Engineer: A tryptophan stands out on a helix of our target, an excisionase-family DNA binding domain protein from Sulfobacillus.

The target sequence is: MDSYPVLLTAQEAADILRVSRWRVYDLISQNVIPVIRFGRQVRIPRDKLWDLIQAPSPANPVRSRDGG

The starting minibinder is: MSYKELKEIDERLADLGGEIQVAQPPKKTLRKVISSGIHVGDALEANEGSDSPAALAEIKSKLIPAIKENIKAGKELGLKDLVKEAEELLAMVQ

Predicted starting complex, target first:
């Protein structure tokens, strides 16, 4: 395991997905992505986020902000 | 106030939004916080880097309601420090 960080902040997940942090919170609230609650912060398992992005499913919920 | 300052206020507000989410609020409460925050993020994206009066007004028009939703959620959940921070953000924007 040479990739780091293994657990992402909400902002890091937002950067990867190219959406606002609020849209990451939306995905968390819909149980689209799993989180670990760490004190007053959420952490997103990096591998779970990448599994979601790479899923071949036609219902992949990854939202990009480039819809314009 | 500048685009950069409004973006910084949104970043502080999003920190509070994350605390609200961790507190596991009622579904309706969380939806209001997230929905209003999404409108801020969209406004910042649509007006990226612009200090025009129209751009700043658009961002403020979304930011003020989002801060108010965070205050409401914080009060409902008894998160006193969060409410204090959000009230400071509101004073900065108004």
């Amino acid at each position: 395991m040479d990739s780091y960080p293994v657990l992402l902040t909400a902002q890091e997940a937002a950067d990867i997905l190219r959406v606002s942090r609020w849209r990451v919170y939306d995905l968390i609230s819909q149980n689209v992505i799993p989180v670990i609650r760490f004190g007053r912060q959420v952490r997103i398992p990096r591998d779970k986020l990448w599994d979601l992005i790479q899923a071949p499913s036609p219902a992949n919920p990854v939202r990009s902000r480039d819809g314009g | 106030m500048s685009y950069k300052e409004l973006k910084e206020i949104d970043e502080r507000l999003a920190d509070l939004g994350g605390e609200i989410q961790v507190a596991q609020p009622p579904k309706k409460t969380l939806r209001k916080v997230i929905s209003s925050g999404i409108h801020v993020g969209d406004a910042l994206e649509a007006n990226e880097g612009s200090d025009s009066p129209a751009a700043l007004a658009e961002i403020k028009s979304k930011l003020i309601p989002a801060i108010k939703e965070n205050i409401k959620a914080g009060k409902e959940l008894g998160l006193k420090d969060l409410v204090k921070e959000a009230e400071e953000l509101l004073a900065m924007v108004q």

How do they meet?

Analyst: The structures and outcomes here are all computed, with binding judged from modelled interfaces rather than measured. Two binder helices lie against the target's Trp22 and Tyr25, and the first also reaches its Arg37, Arg40 and Gln41. Each round mutates the binder and is compared with the parent, the best design so far.

Engineer: We begin with Val22 to Gln and Gly37 to Leu. Val22, on the first helix, packs against target Arg37, Arg40 and Gln41. Gly37, on the second, grazes target Trp22.

Analyst: The variant ranks far lower, with no reliable docking. Leucine may crowd the tryptophan, or glutamine may spoil valine's packing; the pair can't be separated.

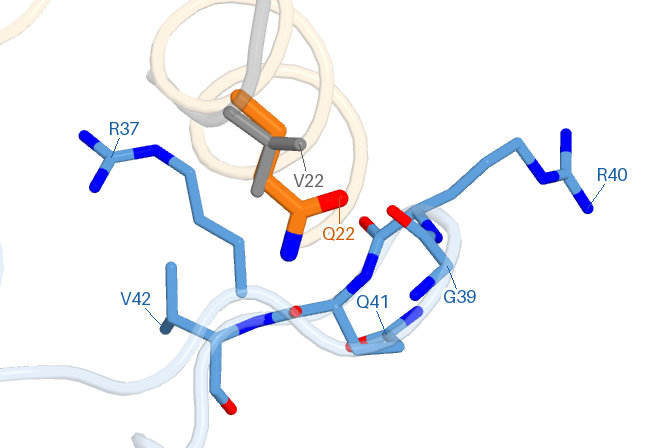
Val22 to Gln, laid onto the parent's pose near target Arg37, Arg40 and Gln41, with the old side chain gray, the new orange and the target blue. Each close-up shows one of several predicted models, with close polar atoms joined by dashes; the text follows the consensus of the predictions, so the two can differ.

Engineer: What about Ile38 to Lys? This second-helix isoleucine rests on target Trp22, Arg23 and Asp26.

Analyst: By the model, it is far less likely to bind, and no convincing complex forms. Lysine could in principle pair with the aspartate, but it probably sacrifices nonpolar packing while bringing positive charge near the arginine.

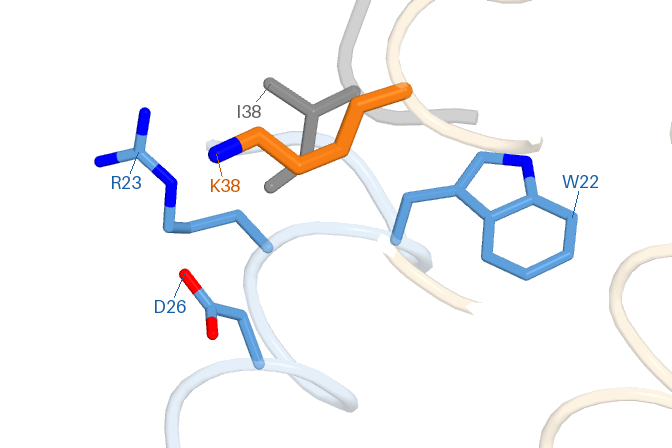
Ile38 to Lys beside target Trp22, Arg23 and Asp26.

Engineer: A turn earlier, Ile34 lies against target Tyr25 and Asp26. How does Ile34 to Leu fare?

Analyst: It ranks about level, so the parent stays. Leucine keeps the tyrosine contact and loses the aspartate, suggesting that a similarly sized nonpolar group on the ring is enough.

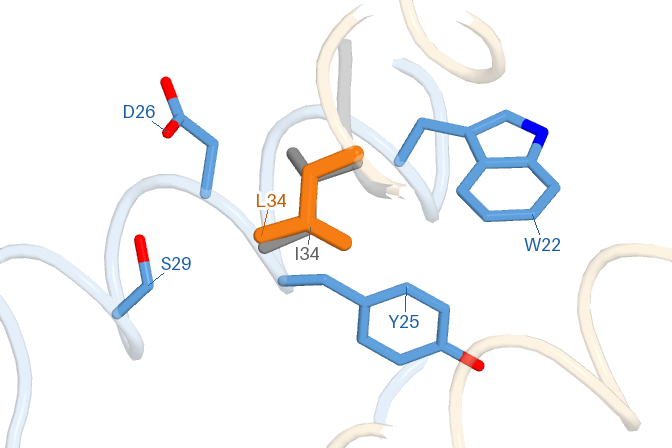
Ile34 to Leu near target Tyr25 and Asp26.

Engineer: And Ile34 to Phe, at that same spot?

Analyst: That ranks lower. Phenylalanine touches target Trp22 and Ser29 as well as Tyr25 and Asp26, but binder Gln21 stops packing on that tyrosine. The bulkier ring may gain its contacts by disturbing a neighbor's.

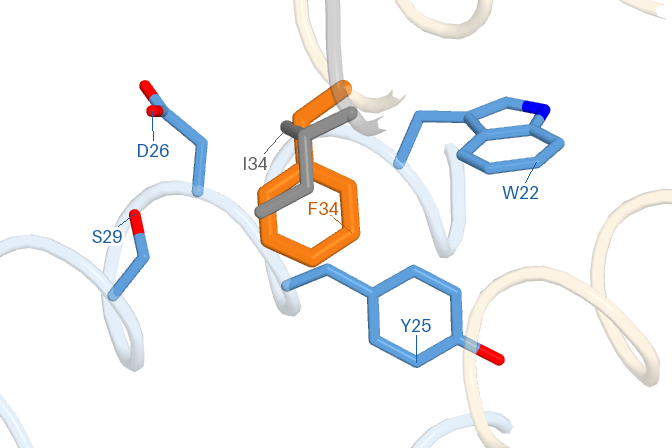
Ile34 to Phe among target Trp22, Tyr25, Asp26 and Ser29.

Engineer: Now Ile34 to His with Ile38 to Thr. Together these isoleucines cover target Trp22, Arg23, Tyr25 and Asp26.

Analyst: The ranking falls steeply, and the binder's placement is uncertain. Both replacements are more polar, which plausibly weakens the second helix's hydrophobic face, though neither is tested alone.

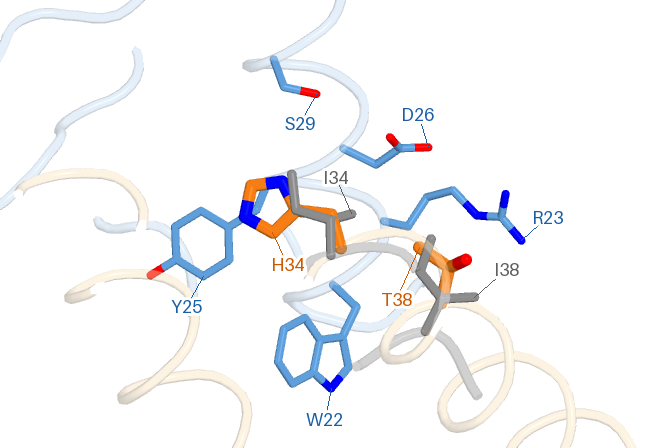
Ile34 to His and Ile38 to Thr near target Trp22, Arg23, Tyr25 and Asp26.

Engineer: What does Gly37 to Tyr do, where glycine only brushes target Trp22?

Analyst: It leaves the design much less likely to bind, by the model, with no dependable pose. Glycine's faint contact need not mean spare room: having no side chain may be what lets the helix approach the tryptophan.

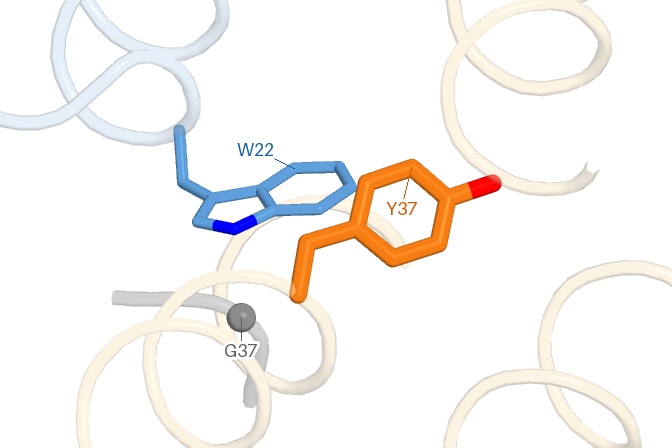
Gly37 to Tyr beside target Trp22.

Engineer: Take Gly17 to Glu with Gln24 to Asn. Gly17, on the first helix, skims target Trp22 and Tyr25, while Gln24, in a loop, leans on target Arg37.

Analyst: This pair ranks far below the parent and finds no trustworthy fit. Glutamate could be forcing bulk and charge against the rings, but the shorter loop residue may contribute too.

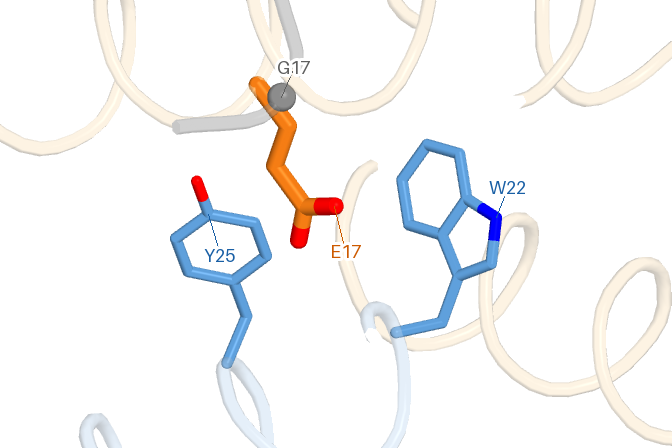
Gly17 to Glu near target Trp22 and Tyr25.

Engineer: Suppose we combine Gly17 to Ala and Gly37 to Asp, replacing both glycines that lightly touch target Trp22.

Analyst: It ranks far lower, again without a settled arrangement. Crowding is a reasonable guess, but with aspartate present we can't tell whether alanine alone would fit.

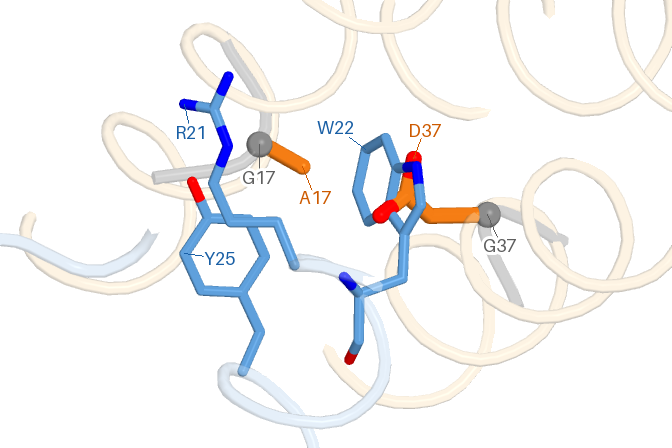
Gly17 to Ala and Gly37 to Asp, laid onto the parent's pose near target Arg21, Trp22 and Tyr25.

Engineer: How about Ala14 to Val? On the first helix, alanine packs against target Arg21 and Trp22, and its backbone hydrogen-bonds to target Tyr25.

Analyst: Valine is less likely to bind, by the model. It packs on all three, but the hydrogen bond disappears. Binder Leu30 gains contact with target Ser29, and binder Gly37 a backbone hydrogen bond to target Trp22, so the branched side chain may be shifting the fit.

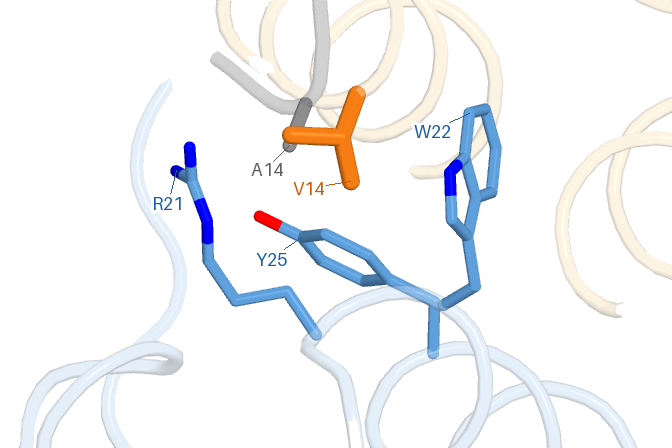
Ala14 to Val among target Arg21, Trp22 and Tyr25.

Engineer: Consider Asp10 to Arg and Glu19 to Asp, both on the first helix. Asp10 hydrogen-bonds to target Trp22, and Glu19 packs and forms a salt bridge with target Arg40.

Analyst: The design drops a long way in rank, and its docking is unresolved. Arginine can't accept the tryptophan's hydrogen bond, and aspartate has less reach than glutamate. Either could matter.

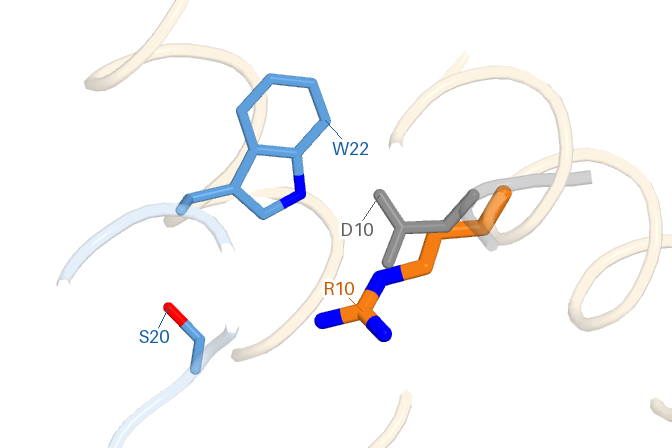
Asp10 to Arg near target Ser20 and Trp22.

Engineer: What about Glu19 to Tyr, at that salt bridge with target Arg40?

Analyst: It ranks higher and becomes the parent. Tyrosine packs on the arginine, and their backbones hydrogen-bond. Binder Gly18 gains a backbone hydrogen bond to target Tyr25, while binder Gln21 loses its bond to that tyrosine's backbone and picks up target Val42. An aromatic ring suits arginine's flat, charged end, which may more than replace the salt bridge.

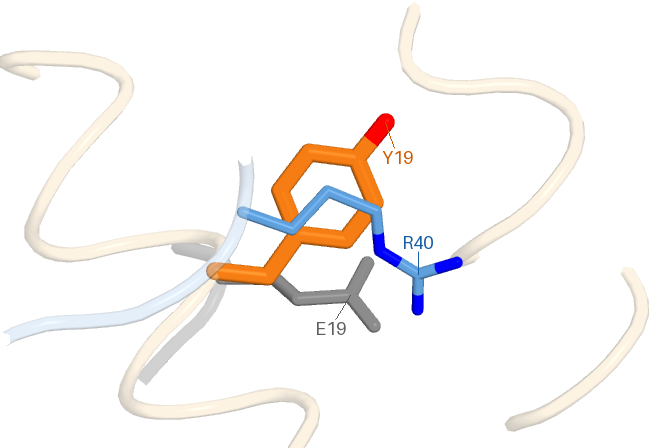
Glu19 to Tyr beside target Arg40.

Engineer: Next come Gly18 to Glu and Gln21 to Leu, on the first helix. Gly18 has that backbone bond to target Tyr25, and Gln21 packs on target Tyr25, Ile28 and Val42.

Analyst: Together they are more likely to bind, by the model, and both carry forward. Glu18 forms a salt bridge with target Arg21, hydrogen-bonds to target Tyr25 and the Val42 backbone, and packs on the target's Tyr25, Gln41 and Val42. Leu21 keeps target Tyr25 and Ile28, though it and binder Val22 lose target Val42. Glutamate seems to fill a polar niche while leucine suits a greasy patch, but the credit can't be divided.

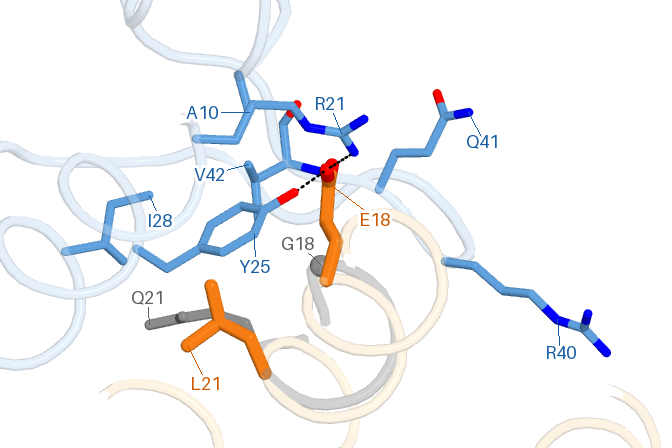
Gly18 to Glu and Gln21 to Leu near target Arg21, Tyr25, Ile28, Gln41 and Val42.

Engineer: In this parent, Gly37's backbone hydrogen-bonds to target Trp22. What happens with Gly37 to Met?

Analyst: It ranks far lower. Methionine packs on target Trp22 and Tyr25, and binder Asp10 gains packing on the tryptophan. But the backbone bond goes, as do binder Ala14's bond to target Tyr25 and binder Asp42's salt bridge with target Arg23. Even a flexible side chain seems to wedge the surfaces apart, consistent with every other replacement of this glycine.

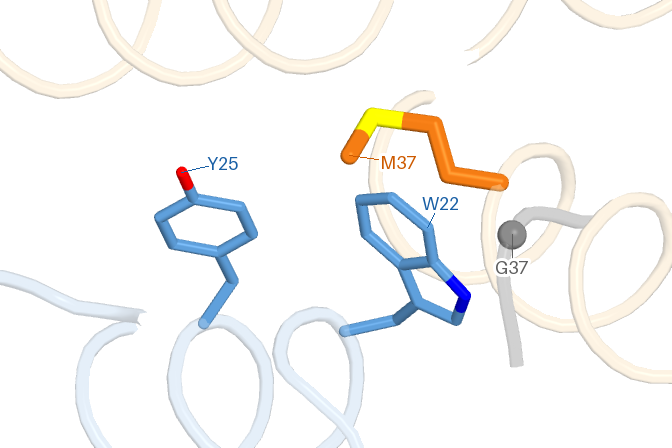
Gly37 to Met beside target Trp22 and Tyr25.

Engineer: And Ala14 to Ser, where alanine meets target Arg21, Trp22 and Tyr25?

Analyst: The ranking is essentially unchanged, and alanine stays. Serine preserves the packing and backbone bond and adds a hydrogen bond to the tryptophan. Given valine's result, small size probably matters more here than polarity.

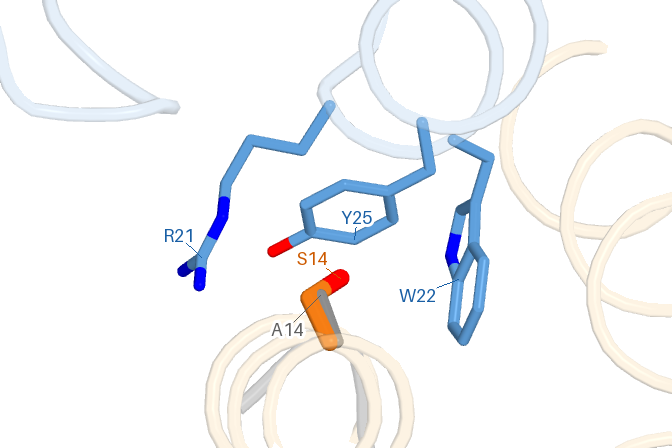
Ala14 to Ser among target Arg21, Trp22 and Tyr25.

Engineer: Now Asp15 to Ser with Leu21 to Arg. Asp15 forms a salt bridge from the first helix to target Arg21, and Leu21 covers target Tyr25 and Ile28.

Analyst: By the model, binding becomes far less likely. Serine offers only a hydrogen bond to target Arg21, and the new arginine hardly meets target Tyr25, Ile28 or Val42. Binder Glu18 also loses its salt bridge and its packing on target Gln41. Lost charge pairing and poorer nonpolar packing could both contribute.

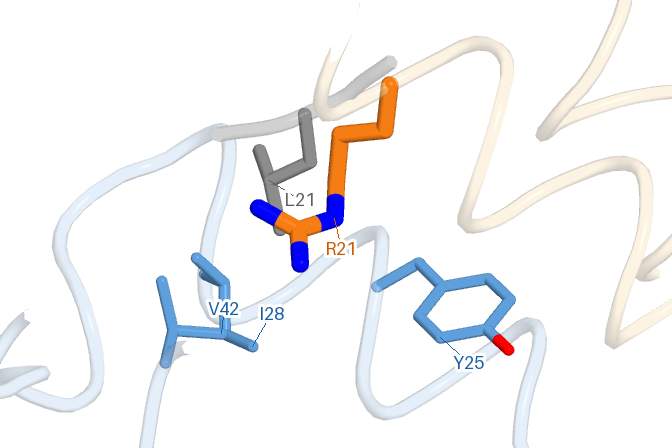
Leu21 to Arg near target Tyr25, Ile28 and Val42.

Engineer: What of Ala14 to Val with Glu18 to Arg? Ala14 sits against target Arg21 and Trp22, and Glu18 links target Arg21, Tyr25, Gln41 and Val42.

Analyst: That lands far lower in the ranking. Valine again loses the backbone bond to target Tyr25. Arg18 packs on that tyrosine and hydrogen-bonds to the target's Arg40 backbone, but glutamate's polar network is gone. Reversing the charge beside target Arg21 probably hurts, although valine already ranked lower alone on an earlier parent.

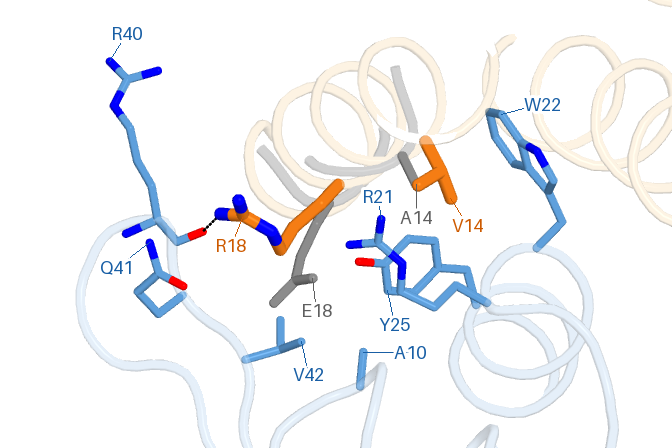
Ala14 to Val and Glu18 to Arg near target Arg21, Trp22, Tyr25 and Arg40.

Engineer: How do Ala23 to Val and Val33 to Leu fare? Ala23, on the first helix, has no lasting target contact, and Val33, on the second, just grazes target Trp22.

Analyst: They rank much like the parent and aren't kept. Val23 still lacks a steady partner and Leu33 only skims the tryptophan, so both positions look peripheral.

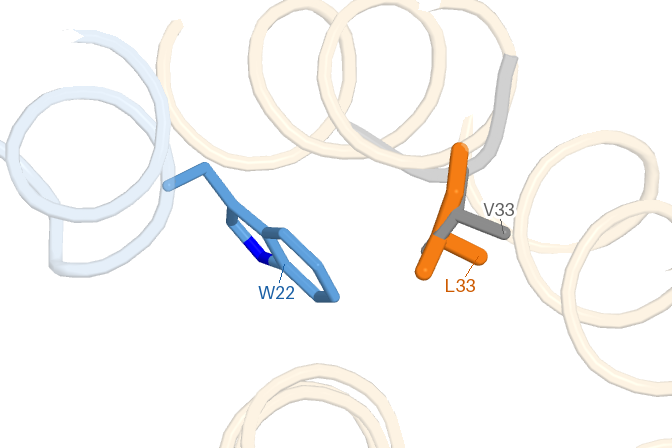
Val33 to Leu near target Trp22.

Engineer: Then Leu21 to Met, on the patch formed by target Tyr25 and Ile28?

Analyst: It is about as likely to bind, by the model, so leucine remains. Methionine keeps both contacts and reaches target Val42 too. Either nonpolar side chain appears adequate.

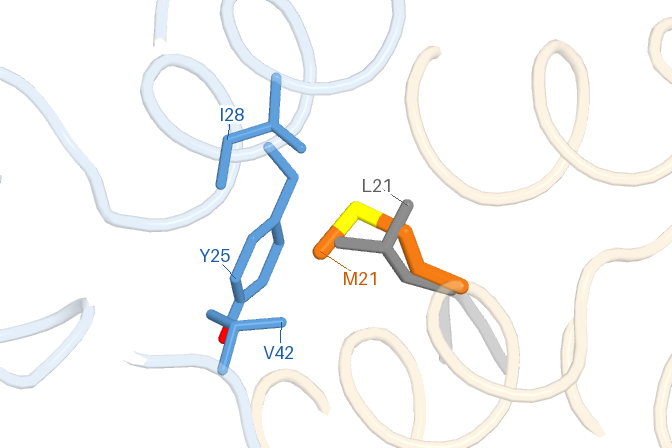
Leu21 to Met among target Tyr25, Ile28 and Val42.

Engineer: And Tyr19 to His, where tyrosine rests on target Arg40?

Analyst: The rank holds about steady, and tyrosine is retained. Histidine also packs on the arginine, suggesting that a flat ring matters more than tyrosine's hydroxyl.

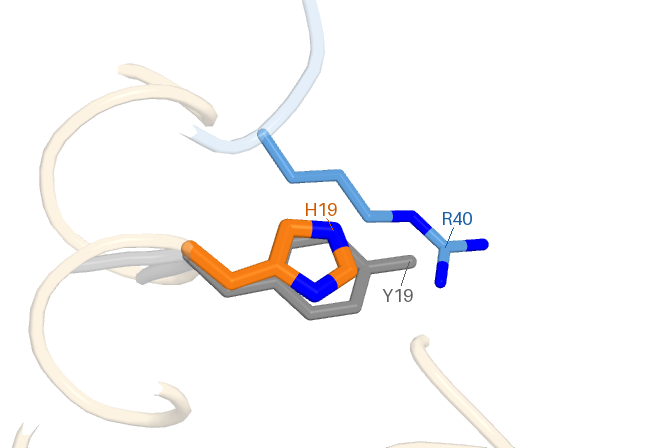
Tyr19 to His beside target Arg40.

Engineer: Which design is best overall?

Analyst: The one carrying Gly18 to Glu, Glu19 to Tyr and Gln21 to Leu. It ranks far above the start, with a confidently predicted interface.

Its sequence is: MSYKELKEIDERLADLGEYILVAQPPKKTLRKVISSGIHVGDALEANEGSDSPAALAEIKSKLIPAIKENIKAGKELGLKDLVKEAEELLAMVQ

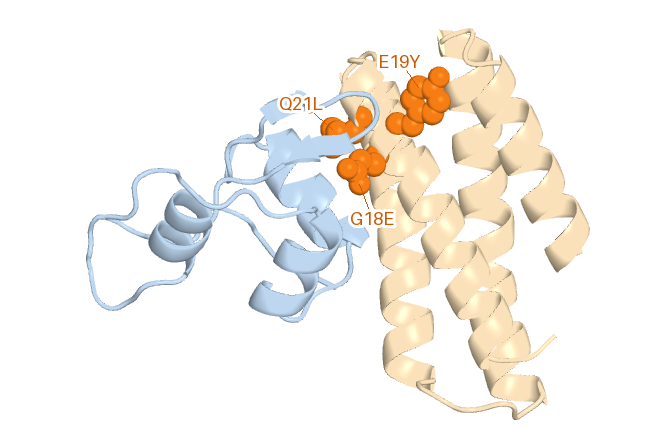
The whole final complex, with the target pale blue, the binder pale orange and side chains that differ from the start as orange spheres.

Engineer: So what does this target want from a binder?

Analyst: The predictions favor a close fit around the target's Trp22 and Tyr25. On the binder, that means glycine at 37, alanine or serine at 14, isoleucine at 38, and isoleucine or leucine at 34. Leucine or methionine at 21 covers target Tyr25 and Ile28.

Around that core, they favor acidic residues at binder positions 15 and 18 facing target Arg21, and a ring at 19 against target Arg40. The best design also keeps Asp10 on target Trp22, Asp42 on target Arg23, Val22 on target Arg37, Arg40 and Gln41, and Gly17 near the rings, though none is tested alone.

They disfavor extra bulk at binder positions 14, 34 and 37, lysine at 38 and, with evidence only from paired mutations, arginine at 10, 18 or 21. On this surface, added contacts tend not to pay when they displace existing ones.